Researcher: The binder covers a surface of helices and loops, mixing nonpolar and charged side chains, on an HD-GYP domain-containing protein from unclassified Armatimonadota. It is a nanobody, and both chains are numbered sequentially.

Target: MGMERTDRGELQRAYQQTIDALVTAAGQRDRTAEGHSLRVTRYSMAIGRALELAVVDLTNLKYAAGLHDIGKVAISRKILNKLGKLTNEEFAIMKQHSTMAIRILEKVDGLRGAVPLIKHHHERFDGKGYPDALAGSAIPLGSRIIAVAEAFDILTSDVPWRDALDQKSALEEMGACAGTQFDPQLVAAFRTALDGGFVER

Starting nanobody: QVQLVESGGGLVQAGGSLRLSCAASGFISGDADMAWYRQAPGKEREWVAAIIGFDGSLKYADSVKGRFTISRDNAKNTVYLQMNSLKPEDTAVYYCYVLGSIDYWGQGTQVTVSA

Computed backbone of the complex, before any changes:
Amino acid sequence: MGMERTDRGELQRAYQQTIDALVTAAGQRDRTAEGHSLRVTRYSMAIGRALELAVVDLTNLKYAAGLHDIGKVAISRKILNKLGKLTNEEFAIMKQHSTMAIRILEKVDGLRGAVPLIKHHHERFDGKGYPDALAGSAIPLGSRIIAVAEAFDILTSDVPWRDALDQKSALEEMGACAGTQFDPQLVAAFRTALDGGFVER
Amino acid sequence: QVQLVESGGGLVQAGGSLRLSCAASGFISGDADMAWYRQAPGKEREWVAAIIGFDGSLKYADSVKGRFTISRDNAKNTVYLQMNSLKPEDTAVYYCYVLGSIDYWGQGTQVTVSA
């Protein structure tokens, strides 16, 4: 009696609002990050849909793509208090180590499945990445998807020292790294999705 | 995790030279752009020089062209900024920066150019 559907629904909405605040903070850290997380999410979802991933996997991919840069973000004490209390020592460690941010995400009910995807999105297909030097299909599929999506967004975004590449040129550069940095099948799937008009920037 | 540590800053007279170094601990992807930024007191941080990861091209802000040279030693995992013909306007904290799959910033090294 009492706490079931209504209170759980309110708690889940509160967790979702906290998730949205974290995504916003990660996407607004610097000028090159403006809109970055949203575009990486769109690109990742286009690949995931082209692969016909199950709903649970698409949900994990959506959250992981939106939060992939969370390790770079100094998360405010206000946000951390919504997720749980930290000692002053833990907060100091948090400011210095992105791994603490990831551990806090593991405690959030709706984000647990996304955390491995975030953890491994810097692995390289050839095994020369980090943190675990996973290679090929040992890298979680969602991590391999995010790596493709992120690289494409970086190449197609202006930075102070170079203009954005057009889509064709960006895909050519990424194709040169297929089999080394990127999963070749995912580069090909993304090209097909872009050519089909299923992805808007 | 990658950490960037800048060194080589200091006090120098106008017309002099300094060489900044940025040592990276950890792996930096060969396709990552690498750059130097600077921030003078009361001003926003601005880029100075960059190496484009995918083709190795070197880029410079107009204010430093012909005076500064960026280079990379992949064996030492180190980026350099050779600064020649220094001017008082070059006085700033200089930051190393890596753009790519992960954005990393160094902690900065002070360069002071006296008249």

Modeller: All structures and effects here are computed predictions, not measurements. Each mutant is compared with the reference, the best design so far.

Researcher: Binder L99 rests against target I154, V159 and W161, while binder D103 lies near the like-charged target D30. Does L99→F with D103→L hold on more tightly?

Modeller: Seemingly not; its predicted grip loosens greatly, and no reliable pose emerges. Phenylalanine may crowd that nonpolar patch, but either mutation could be responsible.

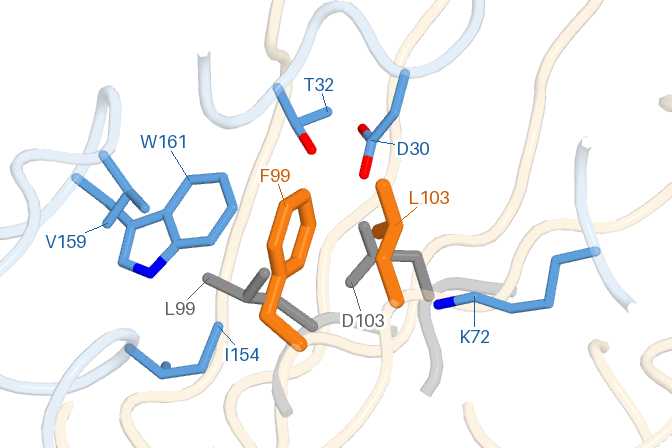
L99→F and D103→L near target I154, V159, W161 and D30, with old side chains gray, new ones orange and target residues blue. Here and below, any dashes link polar atoms that lie close in one sampled model; the text goes by what most predictions agree on, which may be fewer bonds.

Researcher: Binder I102 touches target K72, H122 and Y130. Does I102→G with D103→E compromise binding?

Modeller: Yes, severely in the prediction, leaving the pose uncertain. Glycine has no side chain to make those contacts, though this pair cannot apportion blame.

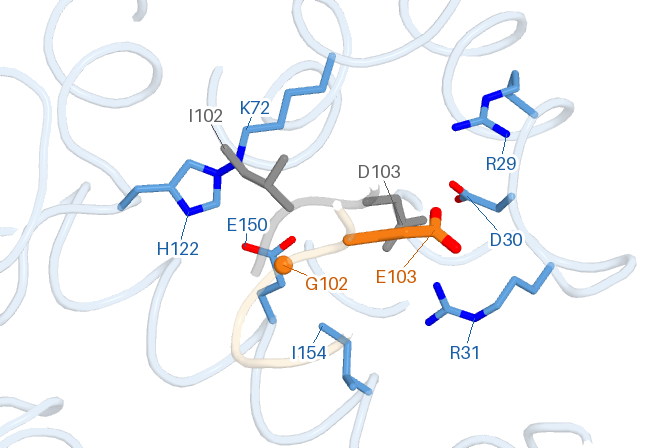
I102→G and D103→E near target D30, K72 and H122.

Researcher: Binder G30, in CDR1, makes no lasting target contact. Should I expect G30→E to leave binding intact or change it?

Modeller: Expect a change for the worse, with no dependable pose. Contacts don't explain it; perhaps the loop needs glycine's flexibility.

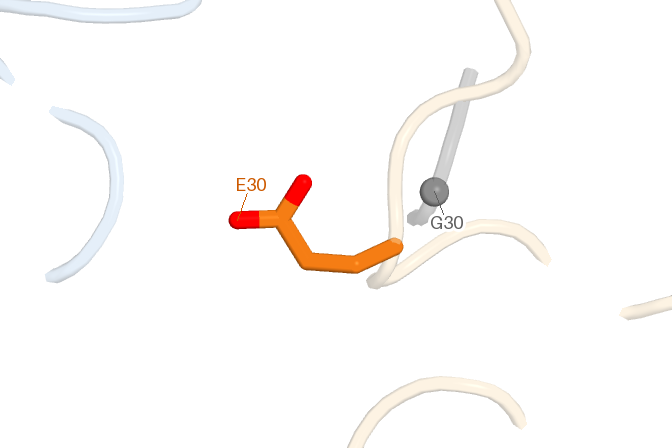
G30→E, with no target residue close enough to draw.

Researcher: Does D103→E alone, at the binder position beside target D30, bind less well than the reference?

Modeller: Yes, far less well by prediction, and its placement is unresolved. The charge is unchanged, so the cause is unclear. This mutation could account for the earlier loss without any help from I102→G.

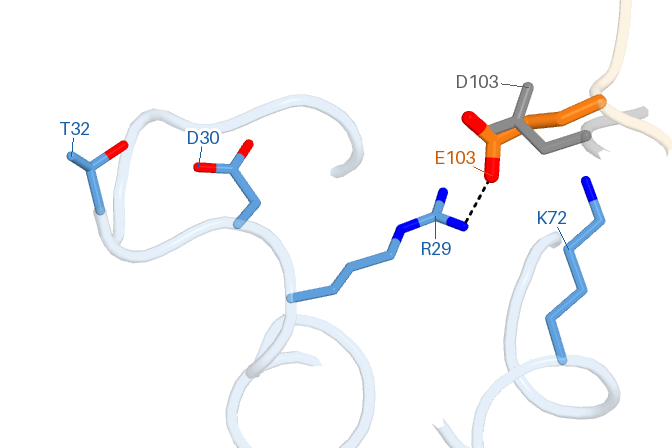
D103→E near target R29, D30 and K72.

Researcher: Binder D31 hydrogen-bonds to target Q181, and D103 still sits by target D30. What's the verdict on D31→L with D103→Q?

Modeller: Favourable: predicted binding improves, making this the reference. L31 nestles against target E173, M174, C177 and F182, and binder S29 now hydrogen-bonds to Q181. Q103 just grazes target K72. Covering a largely nonpolar patch and removing a repulsion could both help, but their shares are unknown.

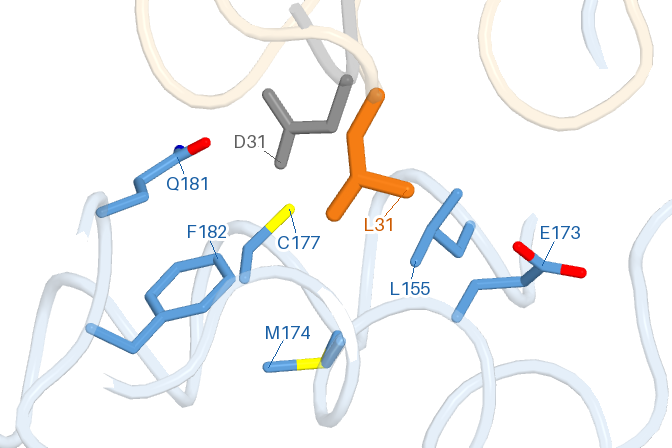
D31→L among target E173, M174, C177, Q181 and F182.

Researcher: Binder F27 lies against target R124 and K128. Is F27→Y beneficial, detrimental or neutral?

Modeller: Detrimental, as modelled. Y27 keeps R124 but loses K128, and binder L99 slips off target W161. The added hydroxyl may shift how the nanobody sits.

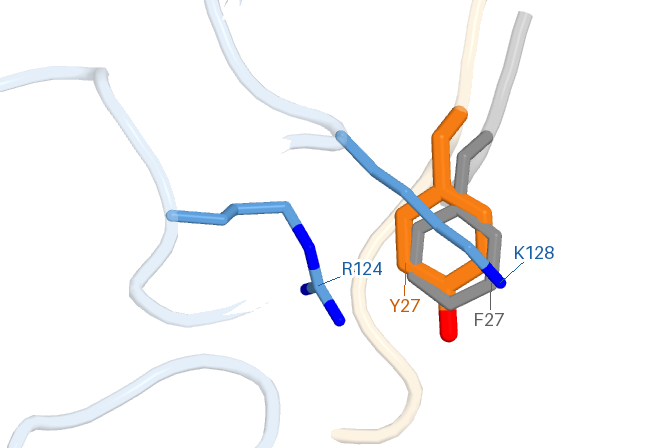
F27→Y beside target R124 and K128.

Researcher: Binder F54, in CDR2, contacts target L155, R162, L165 and E173. Does F54→R tighten the grip?

Modeller: Apparently not; the computed grip is much looser, with no settled pose. Although E173 offers an opposite charge, arginine probably suits the leucines poorly and may repel R162.

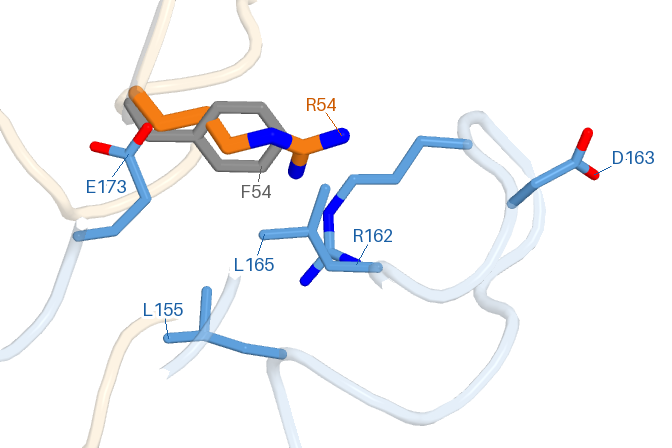
F54→R, overlaid on the reference pose, near target L155, R162, L165 and E173.

Researcher: Binder D33 touches and hydrogen-bonds to target W161, and forms a salt bridge with target R162. Does D33→Y compromise binding when paired with F54→T, at the site we just discussed?

Modeller: Yes, heavily, according to a prediction that cannot place the binder with certainty. Tyrosine cannot form the salt bridge, and threonine offers the leucines less surface. Either could be costly.

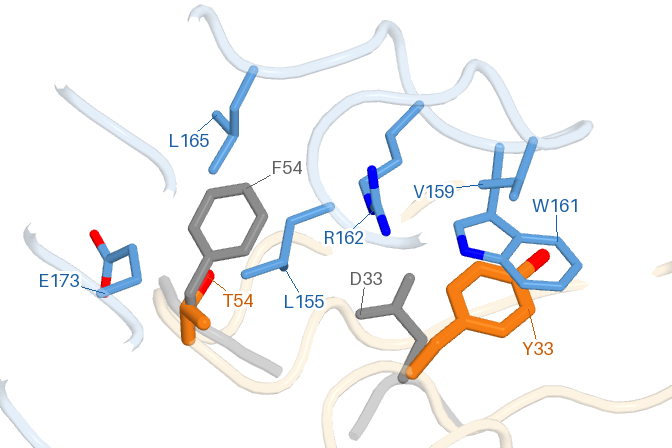
D33→Y and F54→T, overlaid on the reference pose, near target L155, W161, R162 and L165.

Researcher: Binder A50 touches target W161. Should A50→G leave binding intact?

Modeller: No, it should change greatly for the worse, and the predicted pose is unreliable. That one methyl group may help cradle the tryptophan, or glycine may loosen the binder's strand.

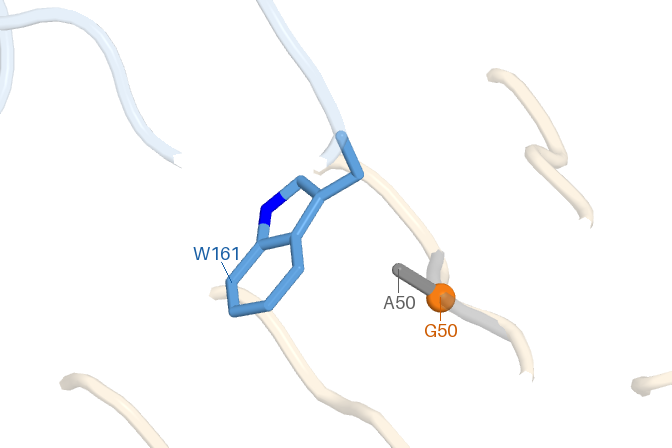
A50→G, overlaid on the reference pose, beside target W161.

Researcher: Back to binder F54, against target L155, R162, L165 and E173. Does F54→Y bind less well?

Modeller: No, it is predicted to bind better and becomes the reference. Y54 keeps the same partners, and binder S101 gains contact with target E150. The ring presumably preserves the packing while its hydroxyl suits the charged rim, though no new hydrogen bond appears.

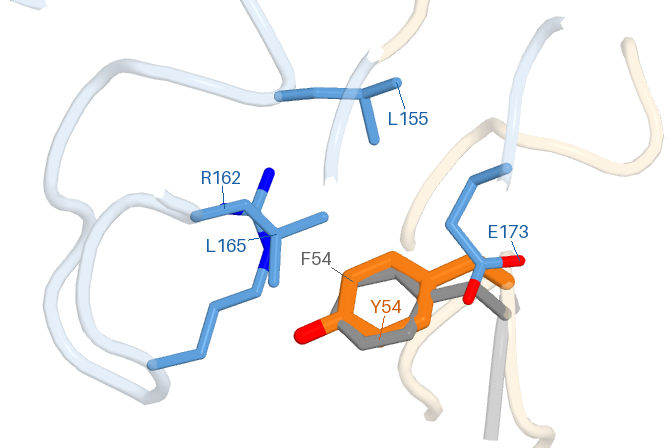
F54→Y among target L155, R162, L165 and E173.

Researcher: Binder D33 engages target W161 and R162, and L99 meets target I154, V159 and W161. What's the verdict on D33→V with L99→V?

Modeller: Strongly unfavourable, with much weaker predicted binding and no trustworthy pose. Valine lacks aspartate's charge and leucine's reach. Both sides of the W161 contact may suffer, but I cannot separate the effects.

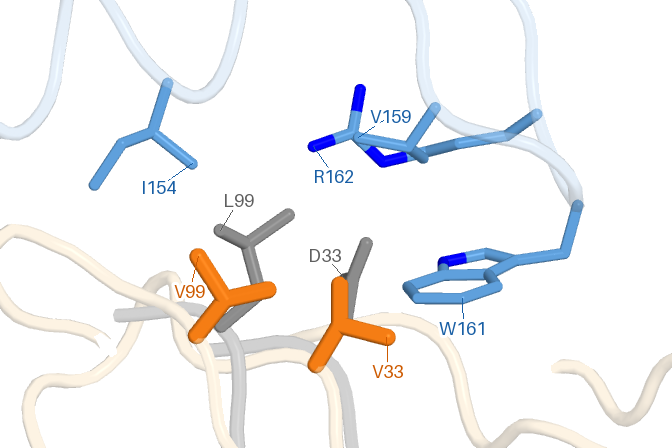
D33→V and L99→V, overlaid on the reference pose, near target I154, V159, W161 and R162.

Researcher: Binder I102, in CDR3, now rests on target K72 and H122. Which label fits I102→D: beneficial, detrimental or neutral?

Modeller: Beneficial in the model, so it is carried forward. D102 keeps both contacts, forms a salt bridge with K72, and hydrogen-bonds to target H122 and Y130. These polar pairings likely outweigh the nearby negative charge of target D69 and the loss of binder S101's packing against target E150.

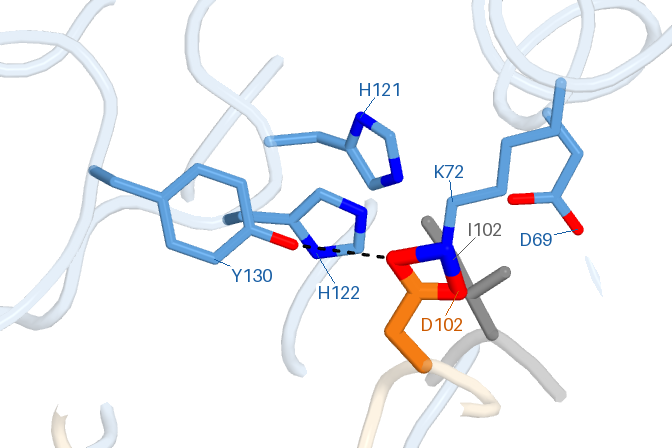
I102→D among target D69, K72, H122 and Y130.

Researcher: Binder Q103 brushes target D30 and K72. Does Q103→E hold on more tightly?

Modeller: Seemingly not; the predicted grip stays similar, and Q103 remains. E103 only skims K72, while binder L99 loses its packing against target W161, as does D102 against K72. Glutamate here was very damaging in the starting design, so its effect seems to depend on the surrounding sequence.

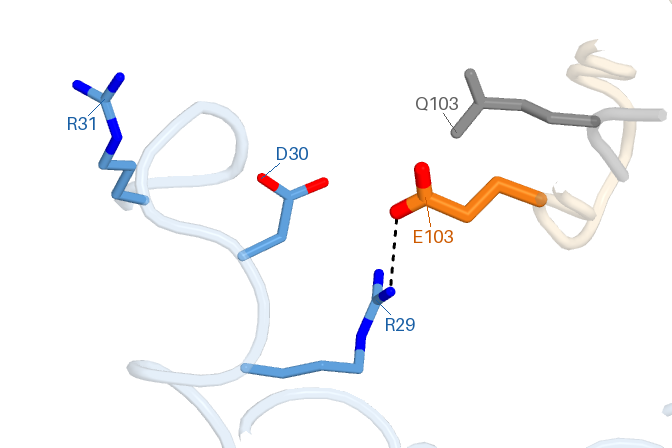
Q103→E near target R29, D30 and R31.

Researcher: Binder K59 leans on target W161. Does K59→T compromise binding?

Modeller: No, its prediction roughly matches the reference, which keeps K59. T59 hydrogen-bonds to the backbone of W161, while binder L99 loses target V159. The gains and losses may cancel.

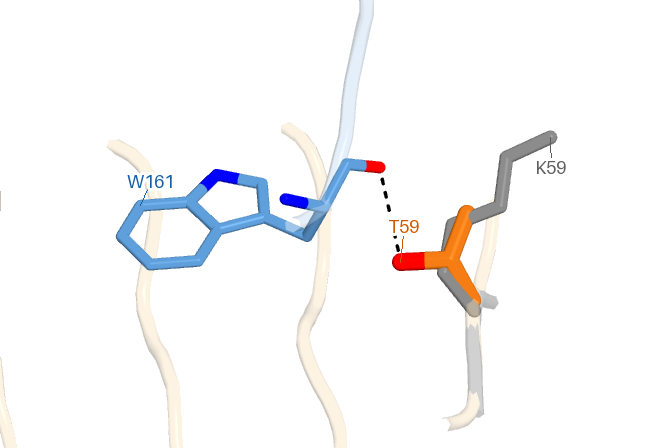
K59→T beside target W161.

Researcher: Binder Y97 packs against target W161, and S101 lightly touches target H122, E150, I154 and Q181. Should I expect Y97→I with S101→R to leave binding intact?

Modeller: Expect it to worsen. I97 has no persistent target contact. R101 presses against H122, E150 and I154 and hydrogen-bonds to target H121's backbone. Binder I52 gains W161, but L31 loses target E173 and L99 loses I154. Removing the ring or wedging in arginine could each outweigh the new contacts.

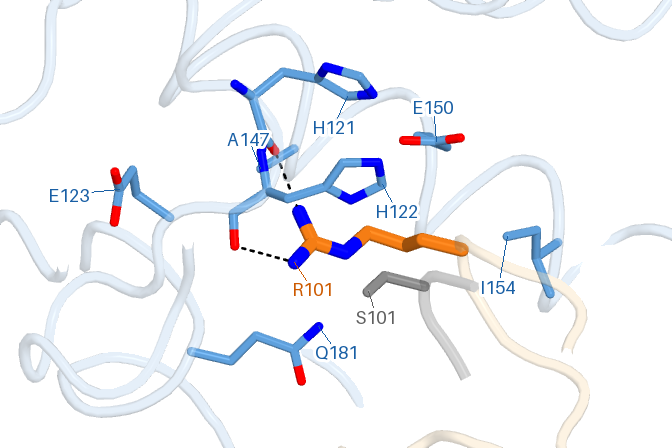
S101→R among target H121, H122, E150 and I154.

Researcher: Which design comes out best overall?

Modeller: The one carrying D31→L, F54→Y, I102→D and D103→Q. It is predicted to bind far better than the start, with a confidently modelled interface.

Final nanobody: QVQLVESGGGLVQAGGSLRLSCAASGFISGLADMAWYRQAPGKEREWVAAIIGYDGSLKYADSVKGRFTISRDNAKNTVYLQMNSLKPEDTAVYYCYVLGSDQYWGQGTQVTVSA

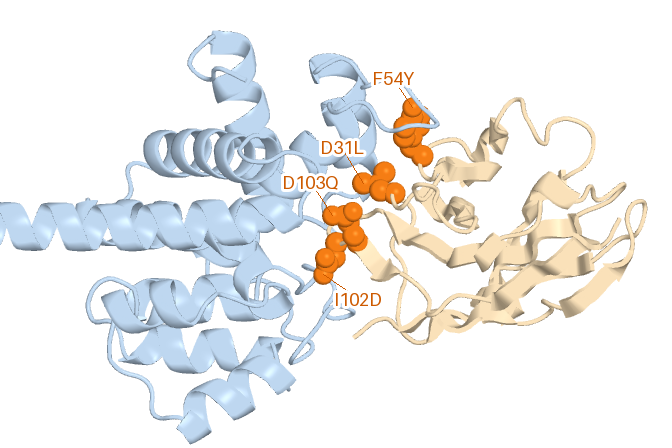
The whole final complex, with the target pale blue, the binder pale orange and side chains that differ from the start as orange spheres.

Researcher: What does this target want from a binder?

Modeller: The predictions favour enclosing target W161 with binder A35, Y37, W47, A50, Y97 and L99, while D33 hydrogen-bonds to it and pairs with target R162. Several of these were never varied alone, so their support comes mainly from the structures.

Around that core, they favour tyrosine at binder 54 by target L155 and L165, aspartate at 102 for target K72, H122 and Y130, and phenylalanine at 27 against target R124 and K128. Leucine at 31, by target C177 and F182, is favoured together with glutamine at 103. Binder 59 accepts lysine or threonine.

They argue against glycine at binder 50, arginine at 54, tyrosine at 27 and glutamate at 30, and for caution with glutamate at 103 or mutations that strip contacts from target W161 and R162.